The target is a YkgJ family cysteine cluster protein from Desulfurococcaceae, possibly just one domain of it: MMRLAYKLSFVNFGDICSSCLQNCCKRFYSILLPDEEEEFNNVSFPIKTERGVIKCIGAYNGKQCPFLDENGRCTIYENRPLDCRLWPVMIYIDFKTRERIIYLDLECPAVRSGKIPVSIVKRIVEALKNLELSDEWLEKYTLAPWPNNLVEIGRFKK

The starting design is an 89-residue minibinder: QNILEKFIKFVSNEYKMDKLIEALYKYSKKYGYDIDDDDDLSDDIERILYIIFYVRFGDDDDDNIEEDFEIFKKKFLKKFKKYKKKKKK

The predicted pose of the binder on its target:
Amino acid sequence: MMRLAYKLSFVNFGDICSSCLQNCCKRFYSILLPDEEEEFNNVSFPIKTERGVIKCIGAYNGKQCPFLDENGRCTIYENRPLDCRLWPVMIYIDFKTRERIIYLDLECPAVRSGKIPVSIVKRIVEALKNLELSDEWLEKYTLAPWPNNLVEIGRFKK
Amino acid sequence: QNILEKFIKFVSNEYKMDKLIEALYKYSKKYGYDIDDDDDLSDDIERILYIIFYVRFGDDDDDNIEEDFEIFKKKFLKKFKKYKKKKKK
């Protein structure tokens, strides 16, 4: 079965992230889709949410992502999980209305500096409107702990 | 020129400006940007606002994106000033 992350193969921020002083692979973990769990089983870890357990990879327990090299680059860049391709864009589900809400995370230094490629961000938003993410996964993704500095940049119903 | 059509498209994009203002006000306080008594935005806030505008309201065929952004920015600034006065109470 084709992995959903490949629908976002166009996402490439170049050297923006590898030259970033607040490299996210040193700070954050990403949430795996169900179709990604087997590939990353050896390096994944569970995170509890109110709606169940999610499998994650990345920075955890004081350690950076195992795929971050010494130059600040991802050694699996072309095979990154979906969540690694989205950020600083995030997508939540509203539990009451069941709408999908797309956010921009203002904690990203490239967002704050205006250096992030706006055309790529817009393409991510449009791809998310056509991506078949399950309600169940989105509920867990929405409930995972995250800094609260998001601004809504899109909204749609499936 | 299809200025009317472009304006209608721009206006018809639904967004809650209040939530955006709240988010950027909180962001400005967090990073110490001057938000008092200005009739304009700091360069950093303007750059963030442009990203949001482009992603949410931009049209790939909009030849006048800069003019459209200035209209959006003026609407944002007017409400942002009102929000700032409310928070000083």
């Amino acid at each position: 079965m084709m992995r959903l992350a490949y629908k976002l193969s166009f996402v490439n921020f170049g050297d923006i992230c590898s030259s970033c002083l607040q490299n996210c692979c040193k700070r954050f973990y990403s949430i795996l889709l169900p179709d990604e769990e087997e590939e990353f089983n050896n390096v994944s870890f569970p995170i509890k949410t109110e709606r169940g357990v999610i499998k994650c990879i990345g920075a955890y327990n004081g350690k950076q992502c195992p795929f971050l090299d010494e130059n600040g680059r991802c050694t699996i860049y072309e095979n990154r999980p979906l969540d690694c391709r989205l950020w600083p864009v995030m997508i939540y589900i509203d539990f009451k209305t069941r709408e999908r809400i797309i956010y921009l995370d203002l904690e990203c230094p490239a967002v704050r500096s205006g250096k992030i490629p706006v055309s790529i961000v817009k393409r991510i938003v449009e791809a998310l409107k056509n991506l078949e993410l399950s309600d169940e996964w989105l509920e867990k993704y929405t409930l995972a702990p995250w800094p609260n500095n998001l601004v809504e940049i899109g909204r749609f119903k499936k | 020129q299809n200025i009317l059509e472009k304006f209608i498209k721009f206006v018809s994009n639904e967004y809650k400006m209040d939530k955006l203002i709240e988010a950027l006000y909180k962001y400005s306080k967090k990073y110490g940007y001057d938000i008092d008594d200005d009739d304009d935005l700091s360069d950093d806030i303007e750059r963030i606002l442009y990203i949001i505008f482009y992603v949410r309201f931009g049209d790939d065929d909009d030849d006048n994106i800069e003019e459209d952004f200035e209209i959006f920015k003026k609407k944002f600034l007017k409400k942002f000033k009102k929000y700032k006065k409310k928070k000083k109470k």

Structures and outcomes here are all computed, not measured in an assay. Residues numbered above 100 below are the target's, and the rest are the binder's.

The binder's third helix lays Ile48, Ile51, Ile52 and Val55 across a hydrophobic surface that includes Val111, Val118 and Ile153. Its second helix meets Leu106, Glu107, Arg112 and Val151. This design is the first running best.

What happens with L20M and Y54V? Leu20 touches Val151, while Tyr54 lies against Val118 and Lys122. The design is predicted to bind worse and is set aside. Met20 retains its contact, but Val54 no longer reaches Lys122, and Ile51 loses Val111 and Ile116. The shorter side chain may cover the target helix less well.

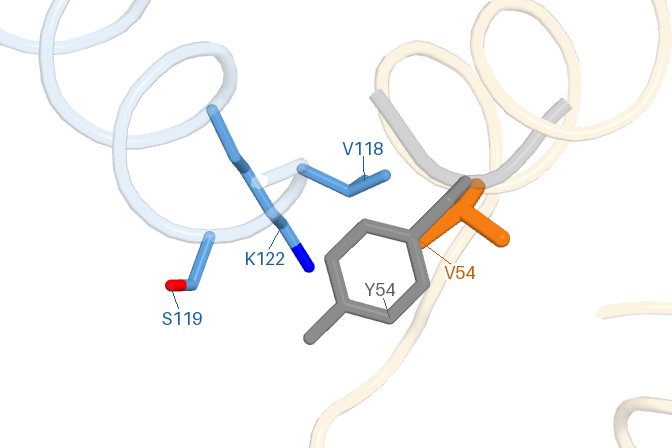
Y54V beside Val118 and Lys122, with the old side chain gray, the new one orange and target residues blue. The close-ups each come from a single predicted structure, whose polar contacts are dashed; the discussion ignores those that don't recur across predictions.

How do Y27F and K30E fare? Tyr27 rests against Leu106 and Arg112, and Lys30 forms a salt bridge with Glu107. The pair is predicted to be harmless, leaving the running best in place. Phe27 preserves the ring's contacts. Glu30 puts like charges together, so the salt bridge seems to contribute little.

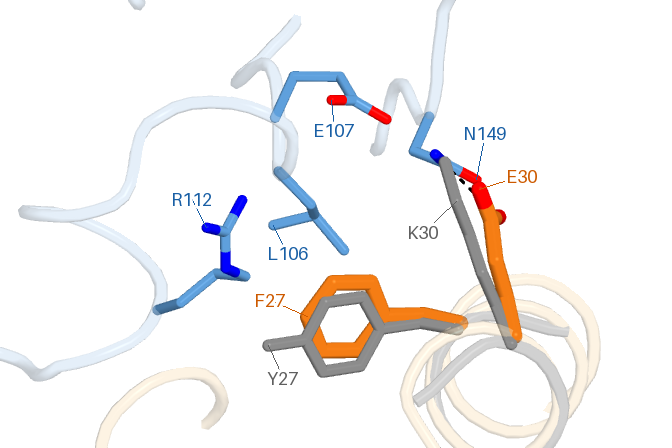
Y27F and K30E near Leu106, Glu107 and Arg112.

What about Y31F with G58V? Tyr31 hydrogen-bonds to Glu107 and Arg112, and the backbone of Gly58 bonds to Lys122. This design outperforms in silico and becomes the running best. Phe31 gives up the hydrogen bonds but stays against Arg112, Val58 keeps the backbone bond, and Ile48 gains Leu106. Tighter hydrophobic packing or a stiffer loop could be responsible.

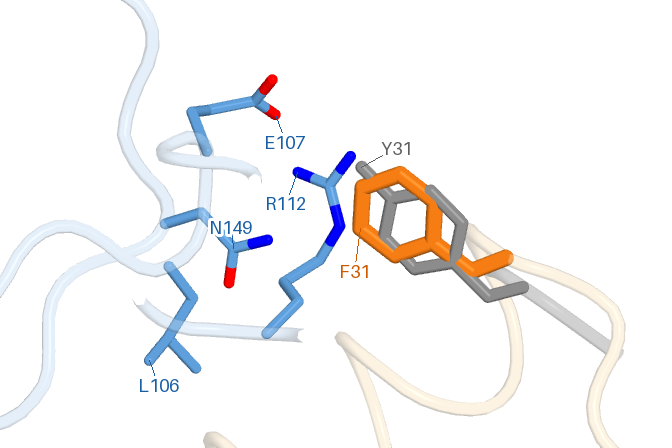
Y31F near Glu107 and Arg112.

What do A23S and R47Y do? Ala23 only grazes Asn149, Leu150 and Val151, while Arg47 lies along Ser113 and Gly114. Together they are predicted to destabilize the complex and are dropped. Ser23 remains marginal. Tyr47 reaches Val118 and bonds to the Ile116 backbone, but Ile48 loses Arg112 and Ile51 loses Val111 and Ile116, suggesting a displaced helix.

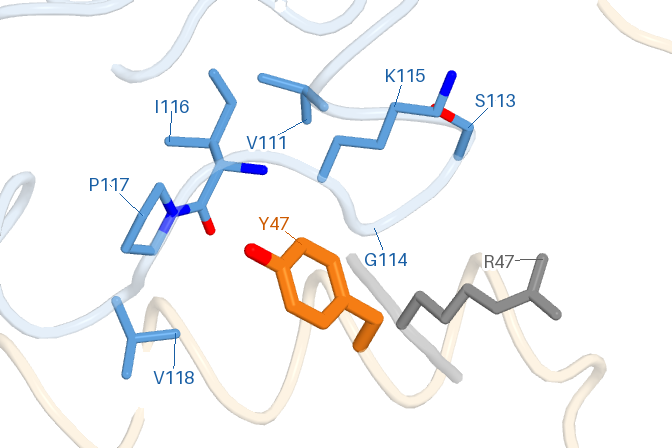
R47Y beside Gly114, Ile116 and Val118.

And if A23S is paired with Y27F? Ala23 sits at the fringe near Val151, and Tyr27 covers Leu106 and Arg112. Predicted binding is about the same, so the running best stands. Serine adds no firm contact and phenylalanine mimics tyrosine. That points toward R47Y as the previous design's problem.

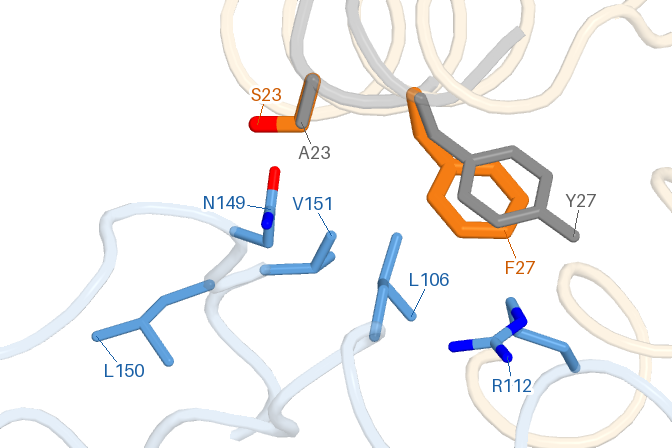
A23S and Y27F near Leu106, Arg112 and Val151.

How does Y27F combine with R47Y? Tyr27 meets Leu106 and Arg112, and Arg47 meets Ser113 and Gly114. The design underperforms in silico and is discarded. Tyr47 bonds to the backbone of Ile116 and Val118, yet Ile48 and Ile51 lose the same contacts as before. The new bonds apparently do not repay that lost packing.

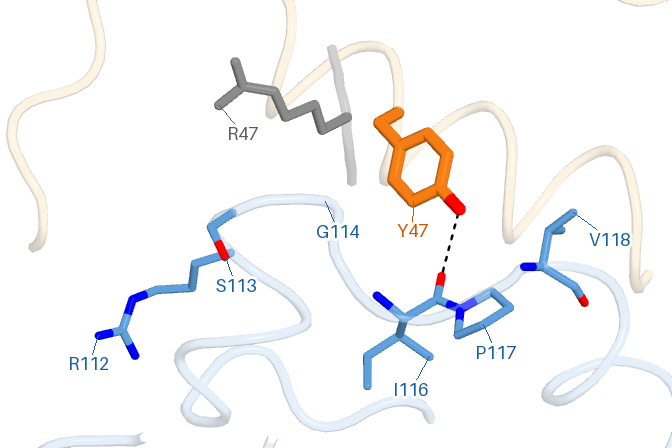
R47Y near Gly114, Ile116 and Val118.

What comes of I52M and R56K? Ile52 contacts Val151 and Ile153, while Arg56 here only brushes Glu152, Ile153 and Gly154. The result is expected to be a weaker binder and is not kept. Met52 loses Val151, and Lys56 stays peripheral. Branched isoleucine may fit this strand better than flexible methionine, though neither mutation is tested alone.

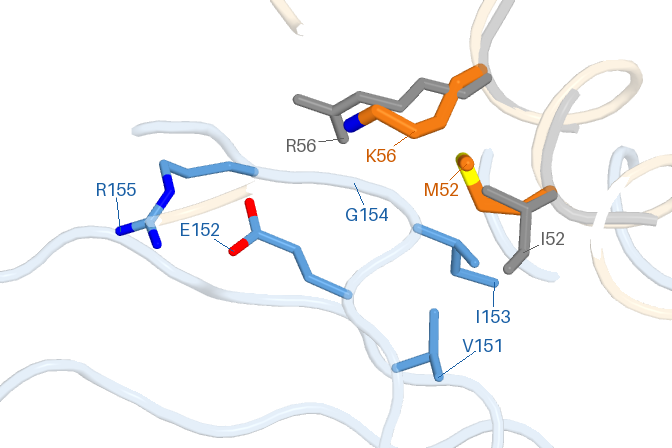
I52M and R56K facing Val151, Glu152 and Ile153.

Where do R47L and V58W lead? Arg47 touches Ser113 and Gly114, and Val58 bonds through its backbone to Lys122. They are predicted to be very harmful, and neither is retained. The binder cannot be placed reliably, so contacts offer no explanation. Crowding by tryptophan is one possibility.

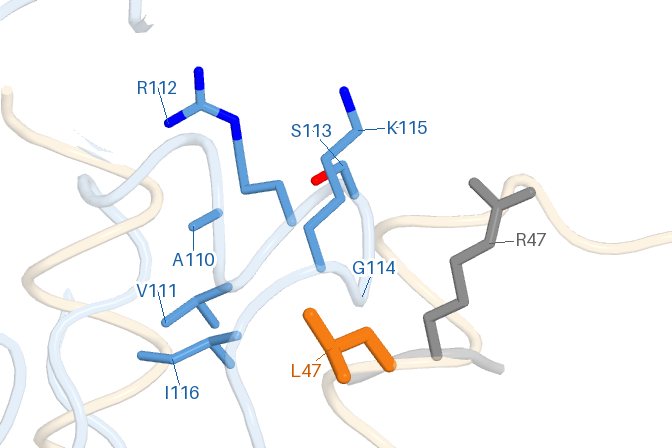
R47L near Ser113 and Gly114, with the variant overlaid on the earlier design's pose.

What is the effect of A23Q and Y27T? Ala23 skims Asn149 through Val151, and Tyr27 leans on Leu106 and Arg112. The pair is predicted to stabilize the complex, giving a new running best. Both Gln23 and Thr27 hydrogen-bond to Asn149, Thr27 keeps Leu106, and Tyr33 now bonds to Arg112. Removing the ring plausibly lets these polar side chains meet the target's loop.

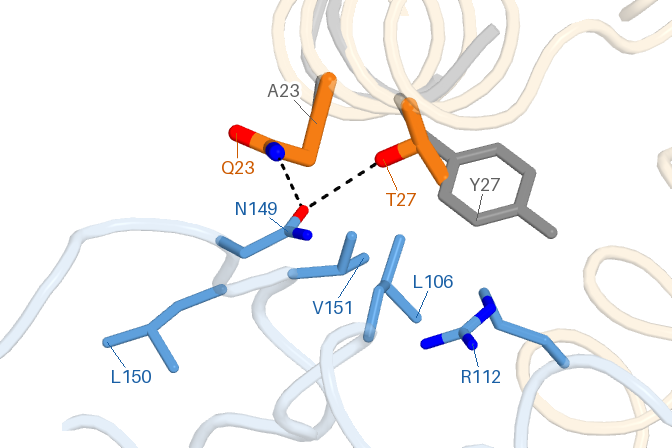
A23Q and Y27T around Leu106 and Asn149.

What follows from F7V and D44P? Phe7 has no lasting target contact, and Asp44 is only just in reach of Arg112. The design is predicted to bind better and takes over as the running best. Neither new residue adds a contact, so the cause is unclear. Tyr33 settles against Arg112 and Tyr50 against Val118, perhaps through a small shift in the fold.

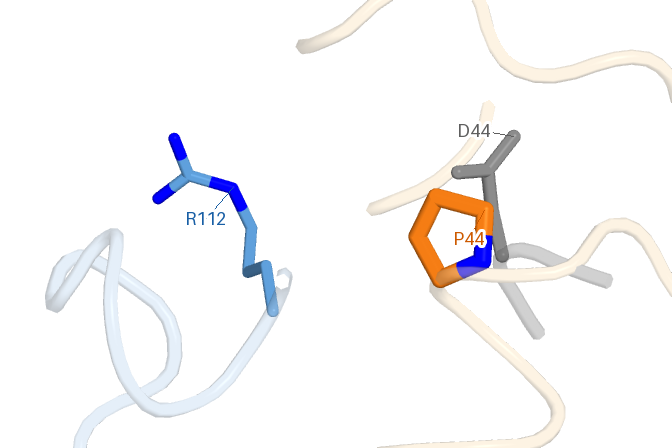
D44P near Arg112.

How does the complex respond to T27F and R56E? Thr27 touches Leu106 and bonds to Asn149. Arg56 now rests on Ile153 and holds Glu152 by a salt bridge and a backbone hydrogen bond. The design underperforms badly in silico and is dropped. Positions 23 and 27 both lose their bonds to Asn149, and Glu56 abandons Glu152, probably repelled. Either loss could matter.

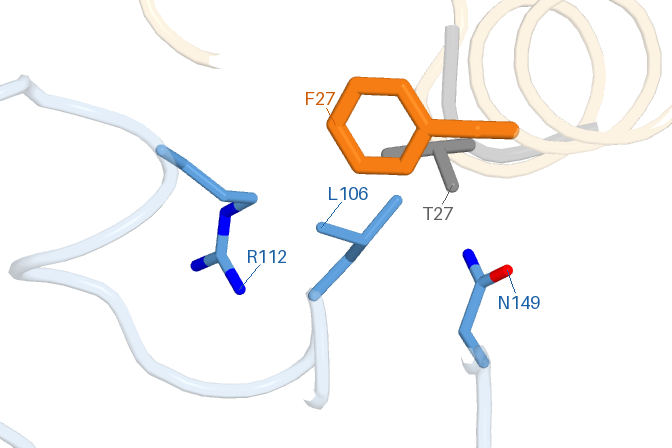
T27F near Leu106, Arg112 and Asn149.

And R47Y together with R56E? Arg47 borders Ser113 and Gly114, while Arg56 pairs with Glu152. This combination is predicted to be harmful, so the running best stays. Tyr47 again bonds to the Ile116 backbone as Ile48 and Ile51 lose contacts, and Glu56 makes no steady contact. Both mutations may contribute.

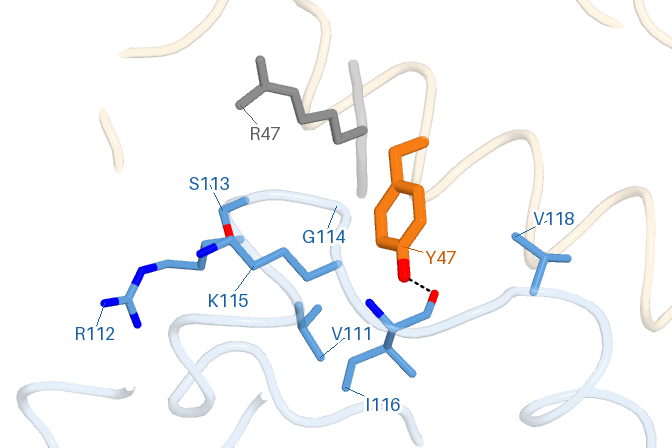
R47Y beside Val111, Gly114 and Ile116.

What do F31W and Y54N bring? Phe31 lies against Arg112, and Tyr54 spans Val118 and Lys122. The design is expected to be a much weaker binder and is set aside. Trp31 adds contact with Leu106 and a backbone bond to Arg112, but Tyr33 and Ile48 lose their packing against that arginine. Asn54, like valine earlier, misses Lys122. Too much bulk at 31 and too little at 54 are both plausible causes.

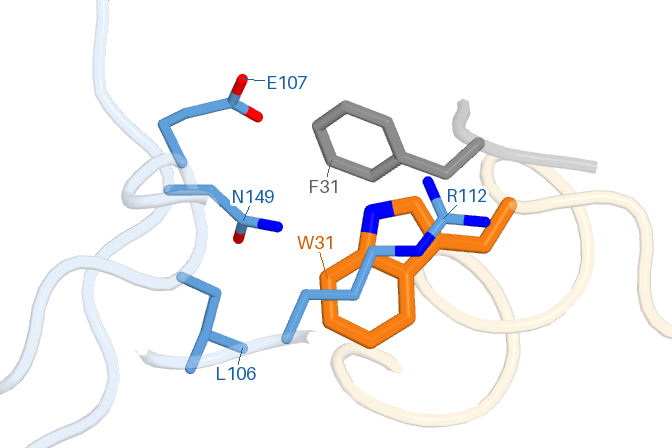
F31W near Leu106 and Arg112.

How do Q23K and F31M compare with the running best? Gln23 bonds to Asn149 and touches Leu150, while Phe31 meets Arg112. The design is predicted to bind worse and is not adopted. Lys23 keeps the Asn149 bond and adds another to the Leu150 backbone. Met31 still touches Arg112, but Tyr33 no longer rests there, so the ring at 31 may help organize this patch.

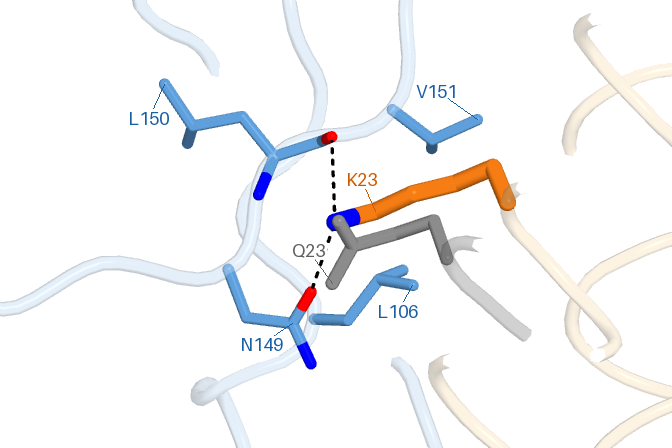
Q23K beside Asn149, Leu150 and Val151.

What happens with Q23L and T27Q? Gln23 and Thr27 both bond to Asn149, touching Leu150 and Leu106 respectively. The mutations are predicted to destabilize the complex greatly and are discarded. Gln27 keeps threonine's contacts, but Leu23 cannot hydrogen-bond through its side chain and lies against Leu106 and Val151 instead. Tyr33 leaves Arg112 and Ile48 leaves Leu106, suggesting that the larger pair disturbs the fit.

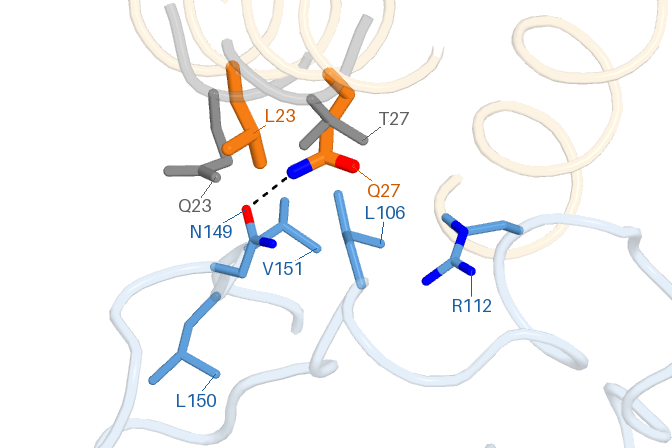
Q23L and T27Q near Leu106, Asn149 and Val151.

What about Y54G with R56D? Tyr54 covers Val118 and Lys122, and Arg56 engages Glu152 and Ile153. Predicted to bind far worse, the design is dropped. No dependable pose emerges, so any reason is a guess. Glycine removes the ring and can loosen a helix, while aspartate could repel Glu152.

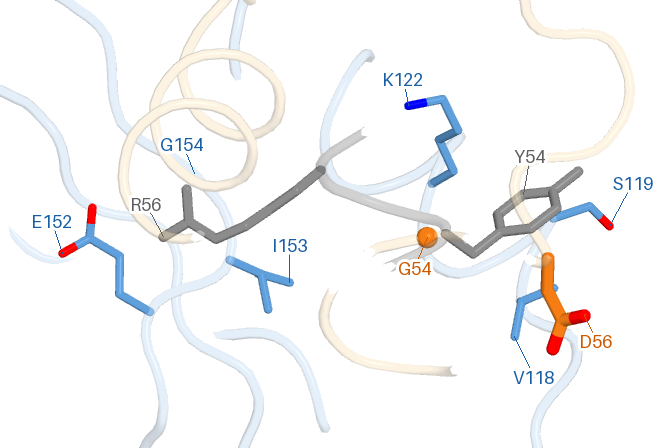
Y54G and R56D near Val118, Lys122 and Glu152, overlaid on the earlier design's pose.

How do R47F and K82E turn out? Arg47 sits against Ser113 and Gly114, and Lys82, on the fourth helix, has no regular target contact. The pair is predicted to be harmless, and the running best is unchanged. Phe47 keeps arginine's contacts and Glu82 makes none. A ring seems acceptable at 47, so tyrosine's trouble may come from its hydroxyl drawing it toward Ile116.

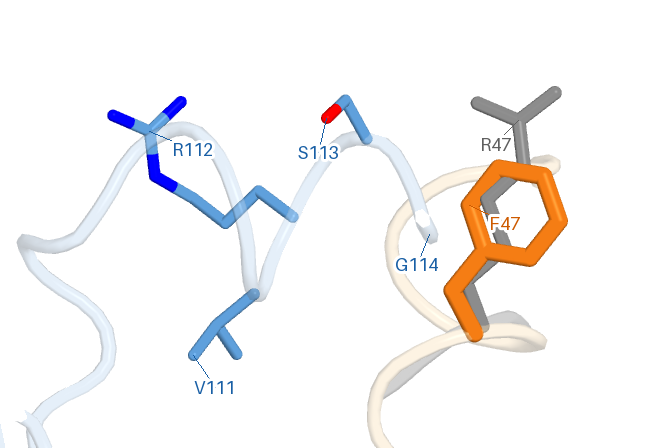
R47F beside Ser113 and Gly114.

The best design overall carries F7V, A23Q, Y27T, Y31F, D44P and G58V. It is predicted to bind far better than the start, through a confidently modelled interface: QNILEKVIKFVSNEYKMDKLIEQLYKTSKKFGYDIDDDDDLSDPIERILYIIFYVRFVDDDDDNIEEDFEIFKKKFLKKFKKYKKKKKK

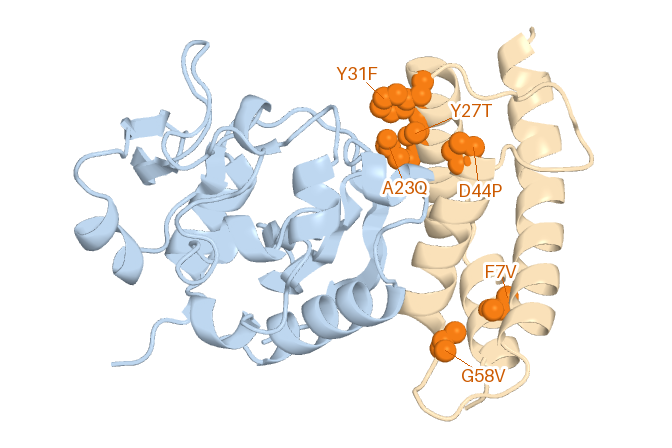
The final complex, with the target pale blue, the binder pale orange and side chains that differ from the start as orange spheres.

So what does this target want? The predictions favor a hydrophobic helix face, with Ile48, Ile51, Ile52 and Val55 covering the surface around Val111, Val118, Val151 and Ile153. Beside it, they favor a large side chain such as Tyr54 across Val118 and Lys122, and Arg56 opposite Glu152. On the second helix, polar Gln23 and small Thr27 suit Asn149, while the rings of Phe31 and Tyr33 suit Arg112. Val7, Pro44 and Val58 belong to favored pairs, though their individual effects are unknown.

The predictions disfavor tyrosine at 47, small residues at 54, acids at 56 and swaps that cost Gln23 its bond to Asn149, all judged from paired mutations. Above all, they favor preserving the packing around Ile48, Ile51 and Arg112 over adding hydrogen bonds at its expense.